Editing a nanobody against bacterial CyaY

The target was the bacterial iron-sulfur cluster assembly protein CyaY.

Target sequence: MDQHEFMQLADQCLARAAAWLEQLDPDEVDYLTGDGVLTMEFGDGSRFVLSRQSATSQIWLAASAAGLHYTYDAASRQWLDDKHGDQLFSRLNKLVADKLGHPVAQ

Starting nanobody, numbered sequentially along the chain: QVQLVESGGGLVQAGGSLRLSCAASGFTSSILIMGWYRQAPGKEREFVAAILWSLGVTYYADSVKGRFTISRDNAKNTVYLQMNSLKPEDTAVYYCAVELSTRYTNSDELLYWGQGTQVTVSS

A model of the two together, with the target as the first chain:
């Protein structure tokens, strides 16, 4: 994957995450976007961070004690974790739901 | 002209310590992330540690977690890698990389690499 294609896919990934977070209750989780980064902020002051990493052509998620690395799989059109094989948005939904203590919309 | 100047590599005995530094210059965009990658002979380059510049969030490869610490000096556009409890398997050329945060350029040139500094850990 060339860097131009990676940049487009990474921007789409962060935009998709932002669109999903916009559906949630901002009193429980709020978010900020920057160039190449999306920060989720929770009521207890903790944060999850989703960021572009061009050196590895990945999206990186910092959530609690976990640093997760996702690579785009062109065949499935999903961002997949190298260690666990999980899909980014499935894992992110679970992490946010666990943080909030209840299920959230996908 | 973006430039990365690495320093601090060398020869050290197992169990020893080294501190790498990398100063980035020659750009007007903000830094998104800076980090360290290493390549041993006959192996692919692998991630070591990185710091997300504005927020200070750090990431580490499992193989170095607890032994290496990444930090930054925002005013100098400089990233540091403190390497403690070094092992022979840490022997590699260590490369610094910087990714600029601007999404306002369509340049494929957001990512820049240093020349590398050799770290050799003897048993």
């Amino acid at each position: 994957m060339d860097q131009h294609e990676f940049m487009q896919l990474a921007d789409q990934c962060l935009a998709r995450a932002a669109a999903w977070l916009e559906q949630l209750d901002p009193d429980e989780v709020d978010y900020l976007t920057g160039d190449g980064v999306l920060t989720m902020e929770f009521g207890d002051g903790s944060r999850f961070v989703l960021s572009r990493q061009s050196a590895t052509s990945q999206i990186w998620l910092a959530a609690s004690a976990a640093g997760l690395h996702y690579t785009y799989d062109a065949a499935s059109r999903q961002w997949l974790d190298d260690k666990h094989g999980d899909q980014l948005f499935s894992r992110l939904n679970k992490l946010v739901a666990d943080k909030l203590g209840h299920p959230v919309a996908q | 002209q973006v430039q990365l100047v690495e320093s601090g590599g060398g020869l050290v005995q197992a169990g020893g310590s080294l501190r790498l530094s990398c100063a980035a210059s020659g750009f007007t965009s903000s830094i998104l992330i800076m980090g360290w990658y290493r390549q041993a002979p006959g192996k692919e380059r692998e991630f070591v540690a990185a710091i997300l510049w504005s927020l200070g969030v750090t990431y580490y490869a499992d193989s170095v977690k607890g032994r290496f610490t990444i930090s930054r000096d925002n005013a100098k556009n400089t990233v540091y890698l403190q390497m403690n409890s070094l092992k022979p398997e840490d022997t590699a050329v260590y490369y610094c990389a910087v990714e600029l945060s601007t999404r306002y350029t369509n340049s494929d040139e957001l990512l820049y690499w240093g020349q590398g500094t050799q770290v050799t850990v003897s048993s």

All structures and binding effects described here were computed rather than measured.

The first mutant, R103Y+D108T+L110D+L111Y, was predicted to fall far short of its parent, the starting nanobody. In the parent's CDR3 loop, Arg103 formed a salt bridge with target Asp35, Leu110 rested on target Met7, and Leu111 lay against target Ser54 and Ala55, while Asp108 had no lasting contact. The mutant could not be placed reliably on CyaY. Replacing both leucines may have removed useful nonpolar packing, but the four effects could not be separated.

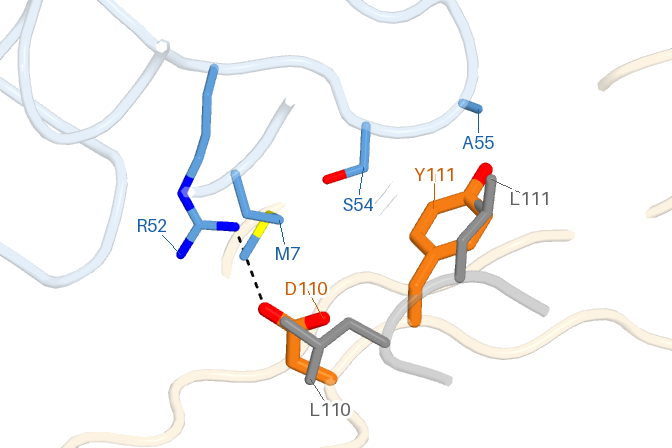
L111Y and L110D near target Met7, Ser54 and Ala55, with old side chains in gray, new ones in orange and target residues in blue. Only one of the repeated predictions is pictured each time, with dashes for its possible hydrogen bonds; the text goes by what most predictions agree on, which may be fewer bonds.

I33V, in CDR1, was a probable impairment. The binder's Ile33 had packed against target Trp60, whereas valine, one carbon smaller, only grazed target Gln53. Binder Leu32 gained contact with target Asp35, but binder Tyr37 lost its hydrogen bond to target Gln53. In this parent, the longer side chain seemed useful for reaching the tryptophan ring, and isoleucine stayed.

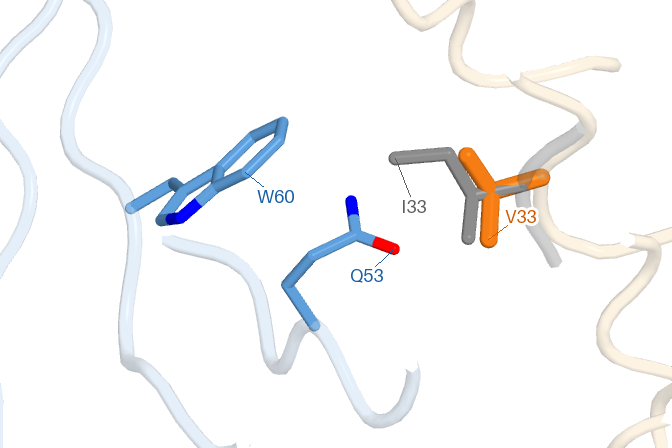
I33V beside target Gln53 and Trp60.

I33Y+L52Y+L55T+E99P appeared highly detrimental to predicted binding. The parent's Ile33, Leu52 and Leu55 had packed on target Trp60, Ser51 and Val49, respectively, and its Glu99 had made a salt bridge to target Arg52 and hydrogen bonds to target Ser54. No dependable arrangement emerged for the mutant. Proline cannot reproduce those polar bonds, and two tyrosines may have crowded the interface, though neither explanation was isolated.

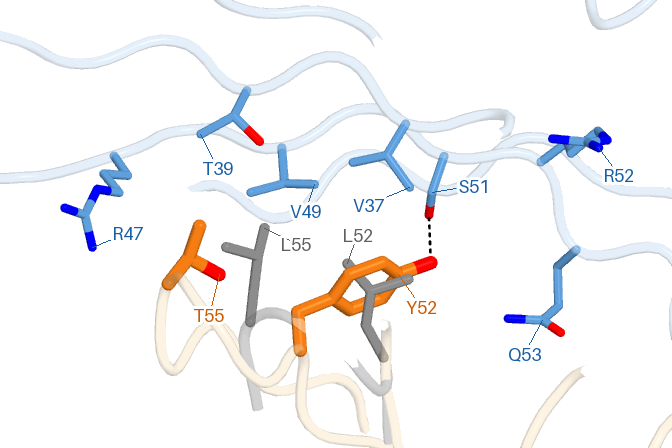
L52Y and L55T near target Val37, Val49 and Ser51.

L111T was predicted to underperform the parent by a wide margin. Leu111 in CDR3 had covered target Ser54 and Ala55, and this one edit left the model without a convincing complex. Threonine is shorter and more polar than leucine, so it probably could not supply the same hydrophobic cover for that target loop.

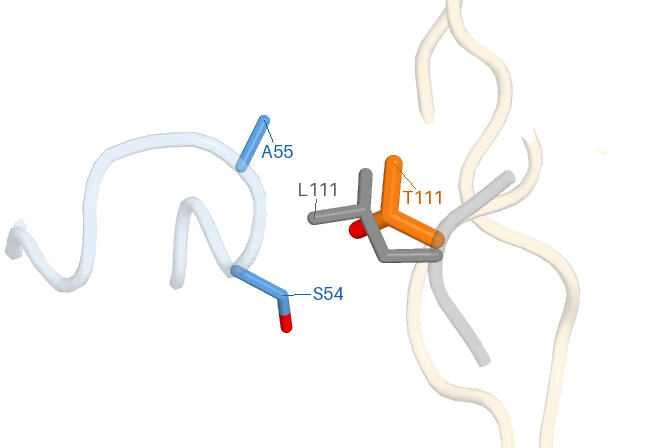
L111T beside target Ser54 and Ala55.

L55Q was a probable impairment, and a large one. Leu55 in CDR2 had packed on Val49 in a target strand. Glutamine merely brushed target Val37 and Thr39, and the nanobody shifted on the surface. A polar amide may have been a poor fit among these valines, whose side chains offer no hydrogen bonds to replace those it makes with water.

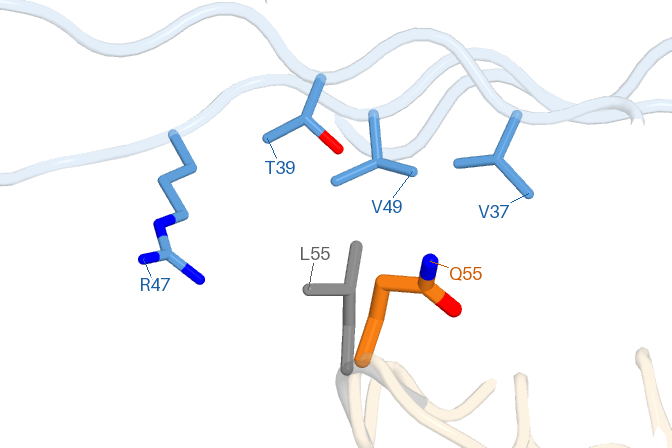
L55Q near target Val37, Thr39 and Val49.

R103S appeared inconsequential for predicted binding. The binder's Arg103 had packed against target Asp35 and formed a salt bridge with it, while serine made only a faint contact. The bridge therefore seemed to add little, perhaps because the attraction was offset by the cost of ordering a flexible side chain and displacing water. The parent kept arginine.

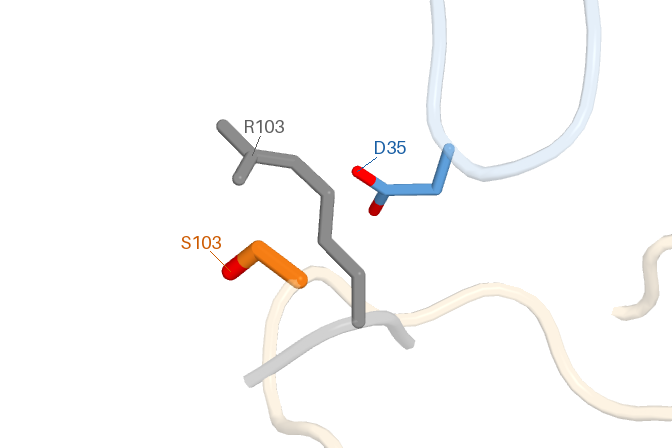
R103S beside target Asp35.

A50P+L52F+L100V+S101D fared far worse than the parent in the predictions. In CDR2, Ala50 had sat against target Trp60 and Leu52 against target Ser51. In CDR3, Leu100 and Ser101 had lightly touched target Arg52, with Ser101 also near target Asp35. The mutant's placement was too uncertain to interpret. Backbone strain from proline, crowding by phenylalanine and repulsion between the new aspartate and target Asp35 were all possible causes.

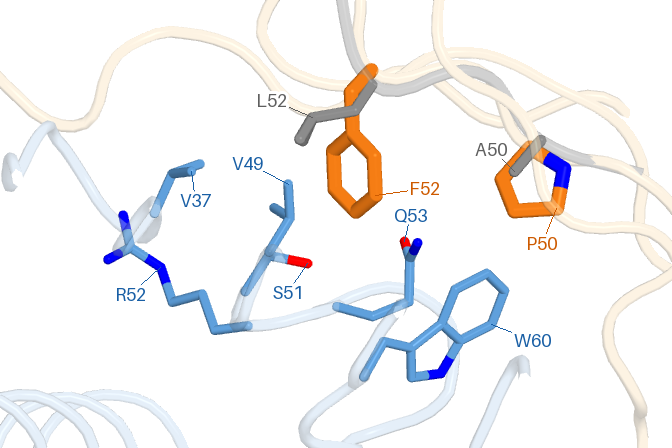
L52F and A50P near target Val49, Ser51 and Trp60.

Y59D was a probable improvement and became the new parent. Tyr59 in CDR2 had hydrogen-bonded to target Ser51 and packed on target Trp60 and Ala62. Aspartate kept contact with Trp60 and engaged target His69 through packing and a hydrogen bond, a natural pairing for a carboxylate and a histidine ring. Binder Leu32, Ile33 and Leu52 gained packing on target Val37, Gln53 and Val49, respectively, while binder Phe47 left target Trp60 and His69 and binder Tyr37 lost its hydrogen bond. The new polar contact and the resettled loops apparently outweighed those losses.

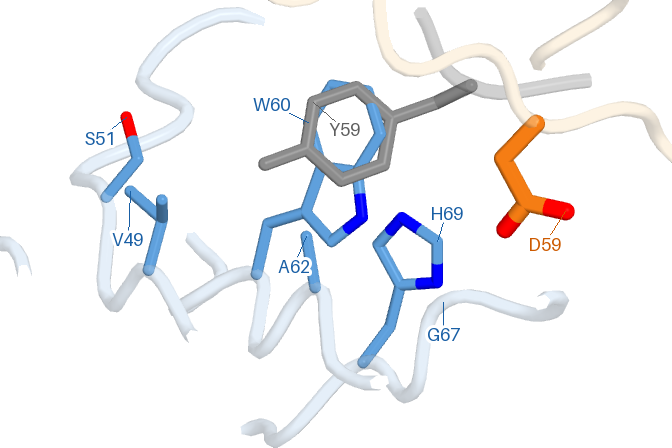
Y59D among target Ser51, Trp60, Ala62 and His69.

T58K appeared to leave predicted binding unchanged and was not kept. Threonine and lysine at this CDR2 position both only skimmed target Trp60, and the added positive charge found no partner.

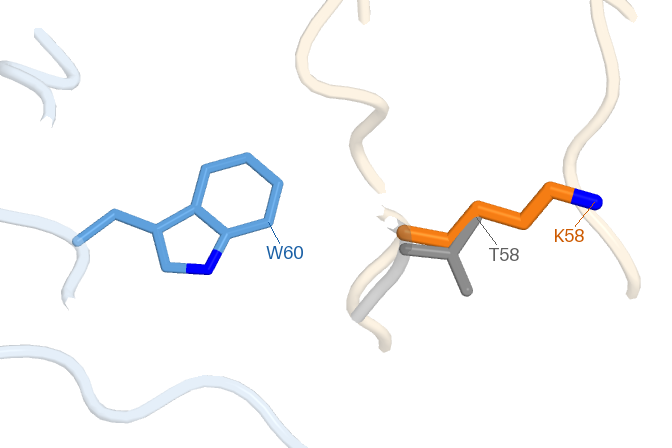
T58K near target Trp60.

E99Q was predicted to underperform the parent. Glutamine kept the size of the binder's Glu99 but removed its charge. It made hydrogen bonds to the backbone of target Arg52 and Ser54, yet lost the salt bridge to Arg52 and the bond to the Ser54 side chain. Binder Leu32 and Leu100 also lost contacts with target Arg52, although binder Tyr37 regained its bond to target Gln53. The negative charge probably helped organize this part of the interface.

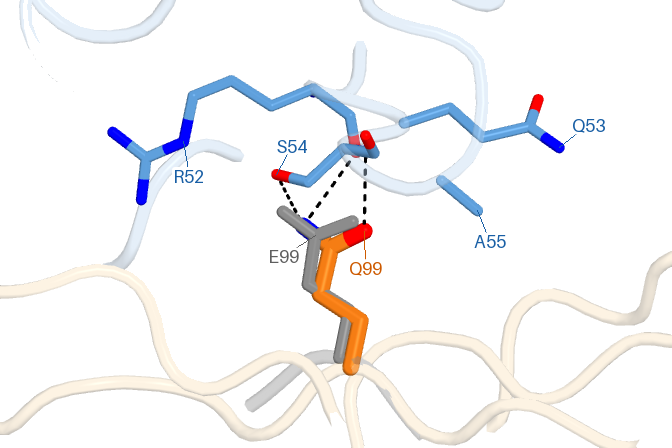
E99Q beside target Arg52, Gln53 and Ser54.

T102R was a probable gain and was carried forward with Y59D. Thr102 in CDR3 had simply packed on target Asp35. Arginine reached the target helix, lying against Met7 and forming a salt bridge with Asp11, and it also held Asp35 through a salt bridge and a backbone hydrogen bond. Two acidic partners plausibly compensated for the nearby positive charge of target Arg52. Elsewhere, binder Val57 gained packing on target Trp60, while binder Leu52 and Leu55 lost theirs on target Val49.

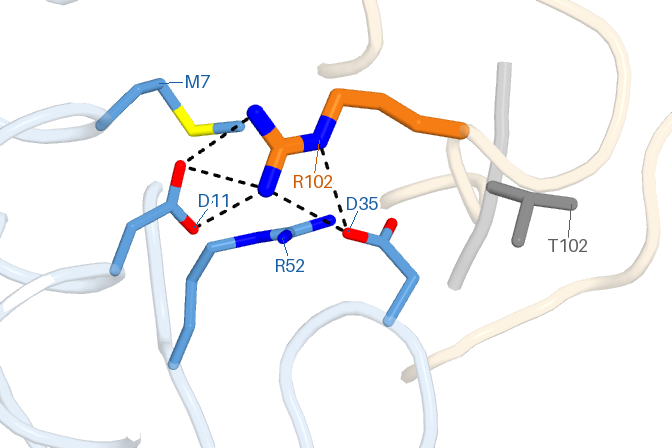
T102R among target Met7, Asp11, Asp35 and Arg52.

L32T+D59Y+D108E+E109Q appeared detrimental to predicted binding. The binder's Leu32 had packed on target Gly36 and Val37, whereas threonine made only glancing contacts. Binder Tyr59 returned to target Ser51 and Ala62 at the expense of the bond to target His69. In CDR3, position 108 lost a backbone hydrogen bond to target Gln3, and position 109 lost a light touch on the same residue. Undoing Y59D likely contributed, but the other edits could have shared the blame.

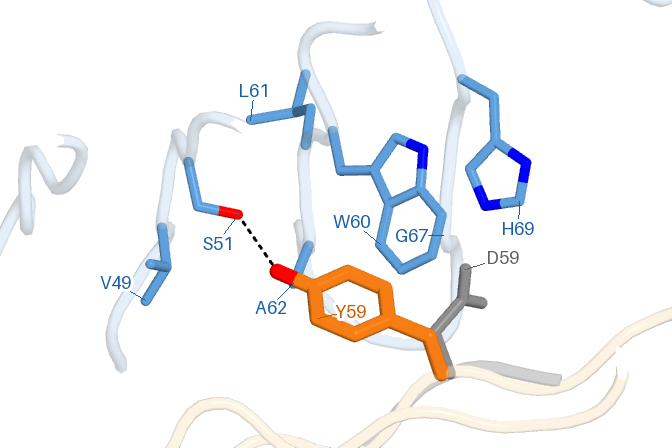
D59Y among target Ser51, Trp60, Ala62 and His69.

V57F roughly matched the parent in the predictions. Val57 in CDR2 had rested on target Trp60, and the larger phenylalanine lay on target Val49 and Ala62 instead. Binder Ala50, Leu52 and Leu55 also gained packing. The extra contacts did not explain the flat result, and valine was retained.

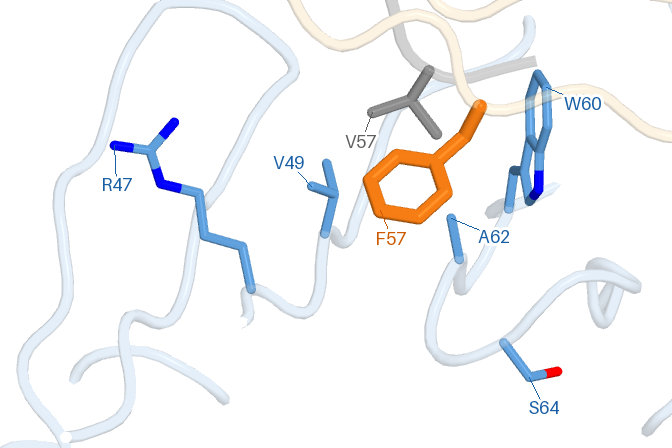
V57F near target Val49, Trp60 and Ala62.

L32R+I33V+S54I+S101E was a probable improvement, and all four edits entered the parent. Where the binder's Leu32 had offered only packing, Arg32 lay along target Asp35, Gly36 and Arg52 and hydrogen-bonded to target Ser51 and the backbone of Gly36 and Arg52. Arginine can donate several hydrogen bonds at once, which may have offset the like charge of target Arg52. Among the other binder residues, Val33 gave up firm packing on target Gln53 and Trp60, Ile54 had no persistent contact, and Glu101 scarcely reached target Asp35. Arg32 was the most visible change, but the gain belonged to the set, which included an edit, I33V, that had been unfavorable alone.

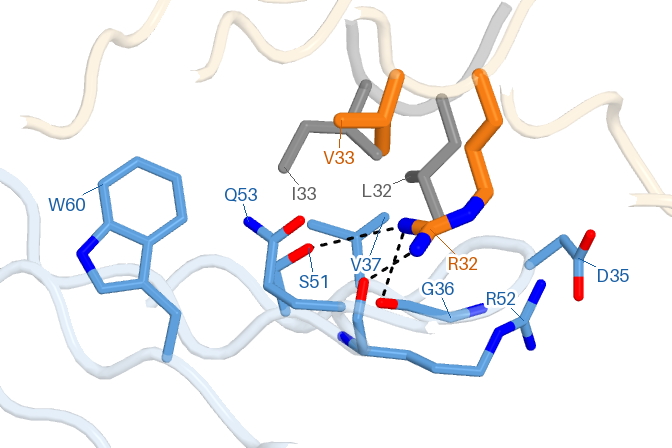
L32R and I33V near target Asp35, Gly36, Ser51, Arg52 and Trp60.

V33H+D59W+E99D+L100V appeared severely detrimental to predicted binding. The binder's His33 bonded to target Ser51 and the Arg52 backbone, while binder Arg32 lost its bonds to those same partners, suggesting competition. The shorter Asp99 kept a bond to target Ser54 but lost the salt bridge to target Arg52. Trp59 traded hydrogen bonds for packing on target Trp60, Ala62 and Gly67, and Val100 lost a slight contact with target Asp35. Disruption around target Arg52 was a plausible cause.

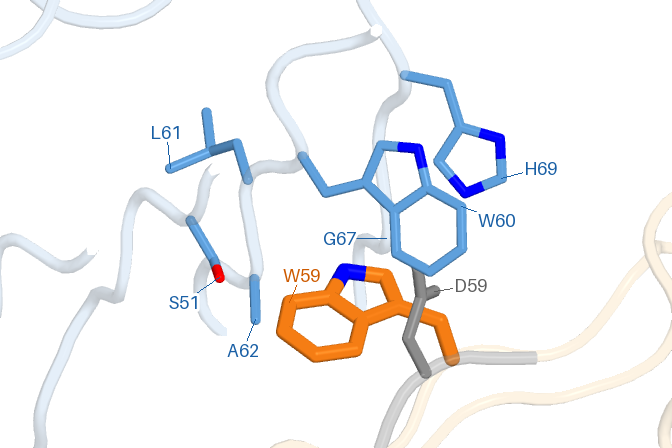
D59W near target Trp60, Ala62, Gly67 and His69.

D59W alone was predicted to match the parent. The binder's Asp59 had hydrogen-bonded to target Trp60 and His69. Tryptophan instead spread across target Ser51, Trp60, Leu61, Ala62 and Gly67 and bonded to the Leu61 backbone. Broad packing with a new hydrogen bond seemed a fair exchange, which pointed to the other edits, or their combination with this one, as the source of the previous loss. Aspartate stayed.

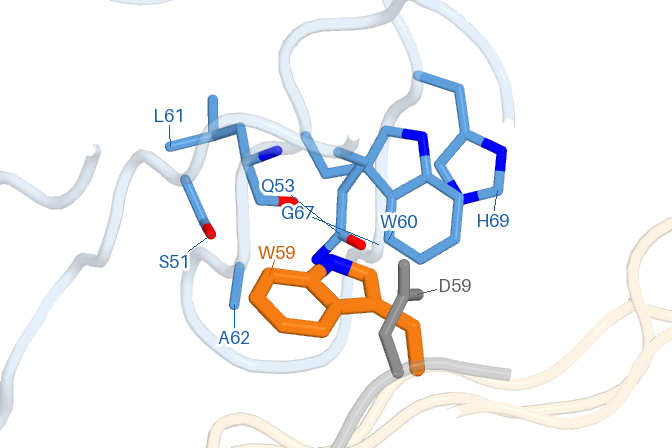
D59W among target Ser51, Trp60, Leu61, Ala62 and Gly67.

R32E was a probable impairment of large size. Glutamate could not donate the hydrogen bonds that the binder's Arg32 had made to target Ser51 and the backbone of target Gly36 and Arg52. It packed only on target Asp35, bringing two negative charges together. Both the lost bonds and the repulsion likely mattered.

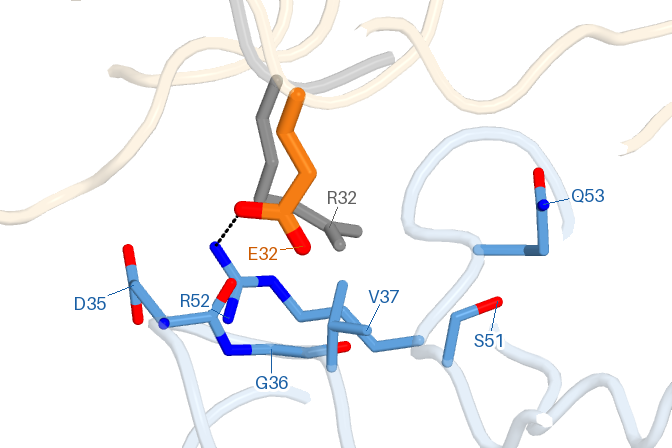
R32E near target Asp35, Gly36, Ser51 and Arg52.

V33Y+D59Y+R102V+D108L appeared strongly detrimental to predicted binding. The binder's Val102 kept a backbone bond to target Asp35 but lost both salt bridges and the contact with target Met7. Binder Tyr33 packed on target Gln53 and Trp60 and bonded to target Ser51, which binder Arg32 released. Tyr59 gave up the bonds to target Trp60 and His69, and Leu108 lost a marginal contact with target His4. Several polar interactions vanished together, so no single edit could be held responsible.

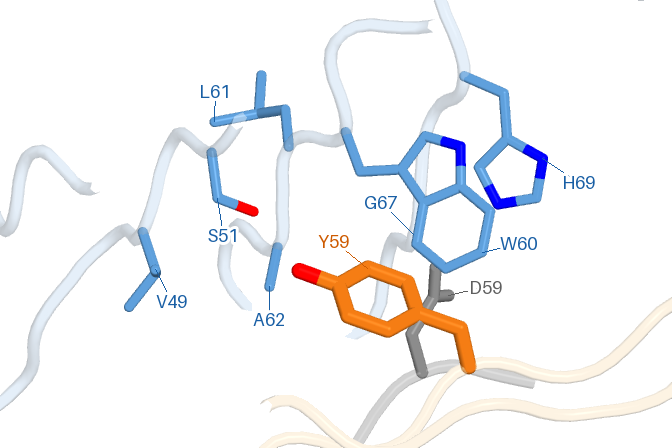
D59Y near target Trp60, Ala62 and His69.

T58K, made this time on the newer parent, was predicted to perform about as well as that parent. The binder's lysine, like its threonine, remained at the fringe of target Trp60 without forming a new interaction, and the edit was left out.

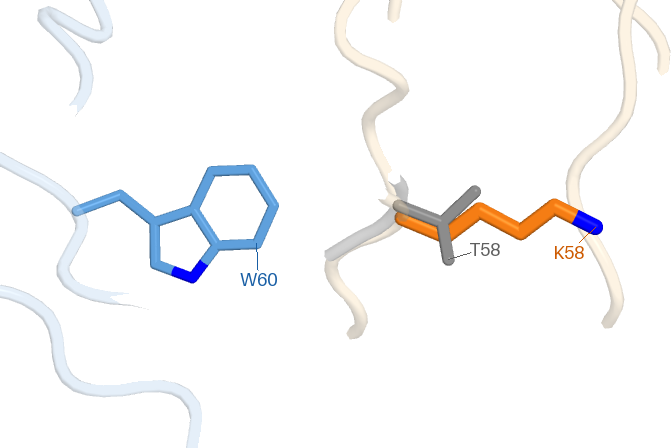
T58K beside target Trp60.

The best design overall was L32R+I33V+S54I+Y59D+S101E+T102R. It was predicted to bind far better than the starting nanobody, and its interface was modelled with confidence.

Final sequence: QVQLVESGGGLVQAGGSLRLSCAASGFTSSIRVMGWYRQAPGKEREFVAAILWILGVTDYADSVKGRFTISRDNAKNTVYLQMNSLKPEDTAVYYCAVELERRYTNSDELLYWGQGTQVTVSS

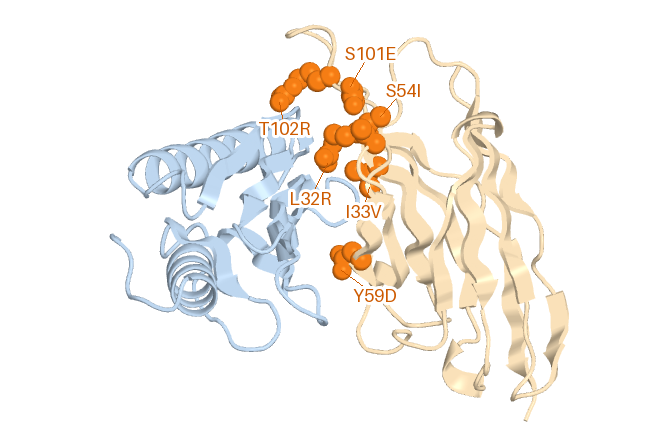
The whole final complex, with the target in pale blue, the binder in pale orange and side chains that differ from the start as orange spheres.

The predictions favored a binder with three long, charged side chains around target Asp35 and Arg52. Arginine at binder position 32 supplied hydrogen bonds to target Ser51 and the nearby backbone, arginine at 102 bridged target Asp11 and Asp35, and glutamate at 99 held target Arg52 and Ser54. Beside target Trp60, binder position 59 did comparably well with an aspartate that reached target His69 or a broadly packing tryptophan. Nonpolar contacts completed the interface, with binder Leu52 and Val57 on target Trp60, and binder Tyr37, Leu111 and Trp113 around target Ala55.

The predictions argued against a negative charge at binder position 32, loss of the charge at 99, and the polar replacements tried for Leu55 and Leu111. More tentatively, they disfavored large polar rings at 33 that competed for the partners of Arg32. The single edits at binder positions 57, 58 and 103 made little difference, so a modelled contact, even a salt bridge, did not by itself show that a side chain was needed.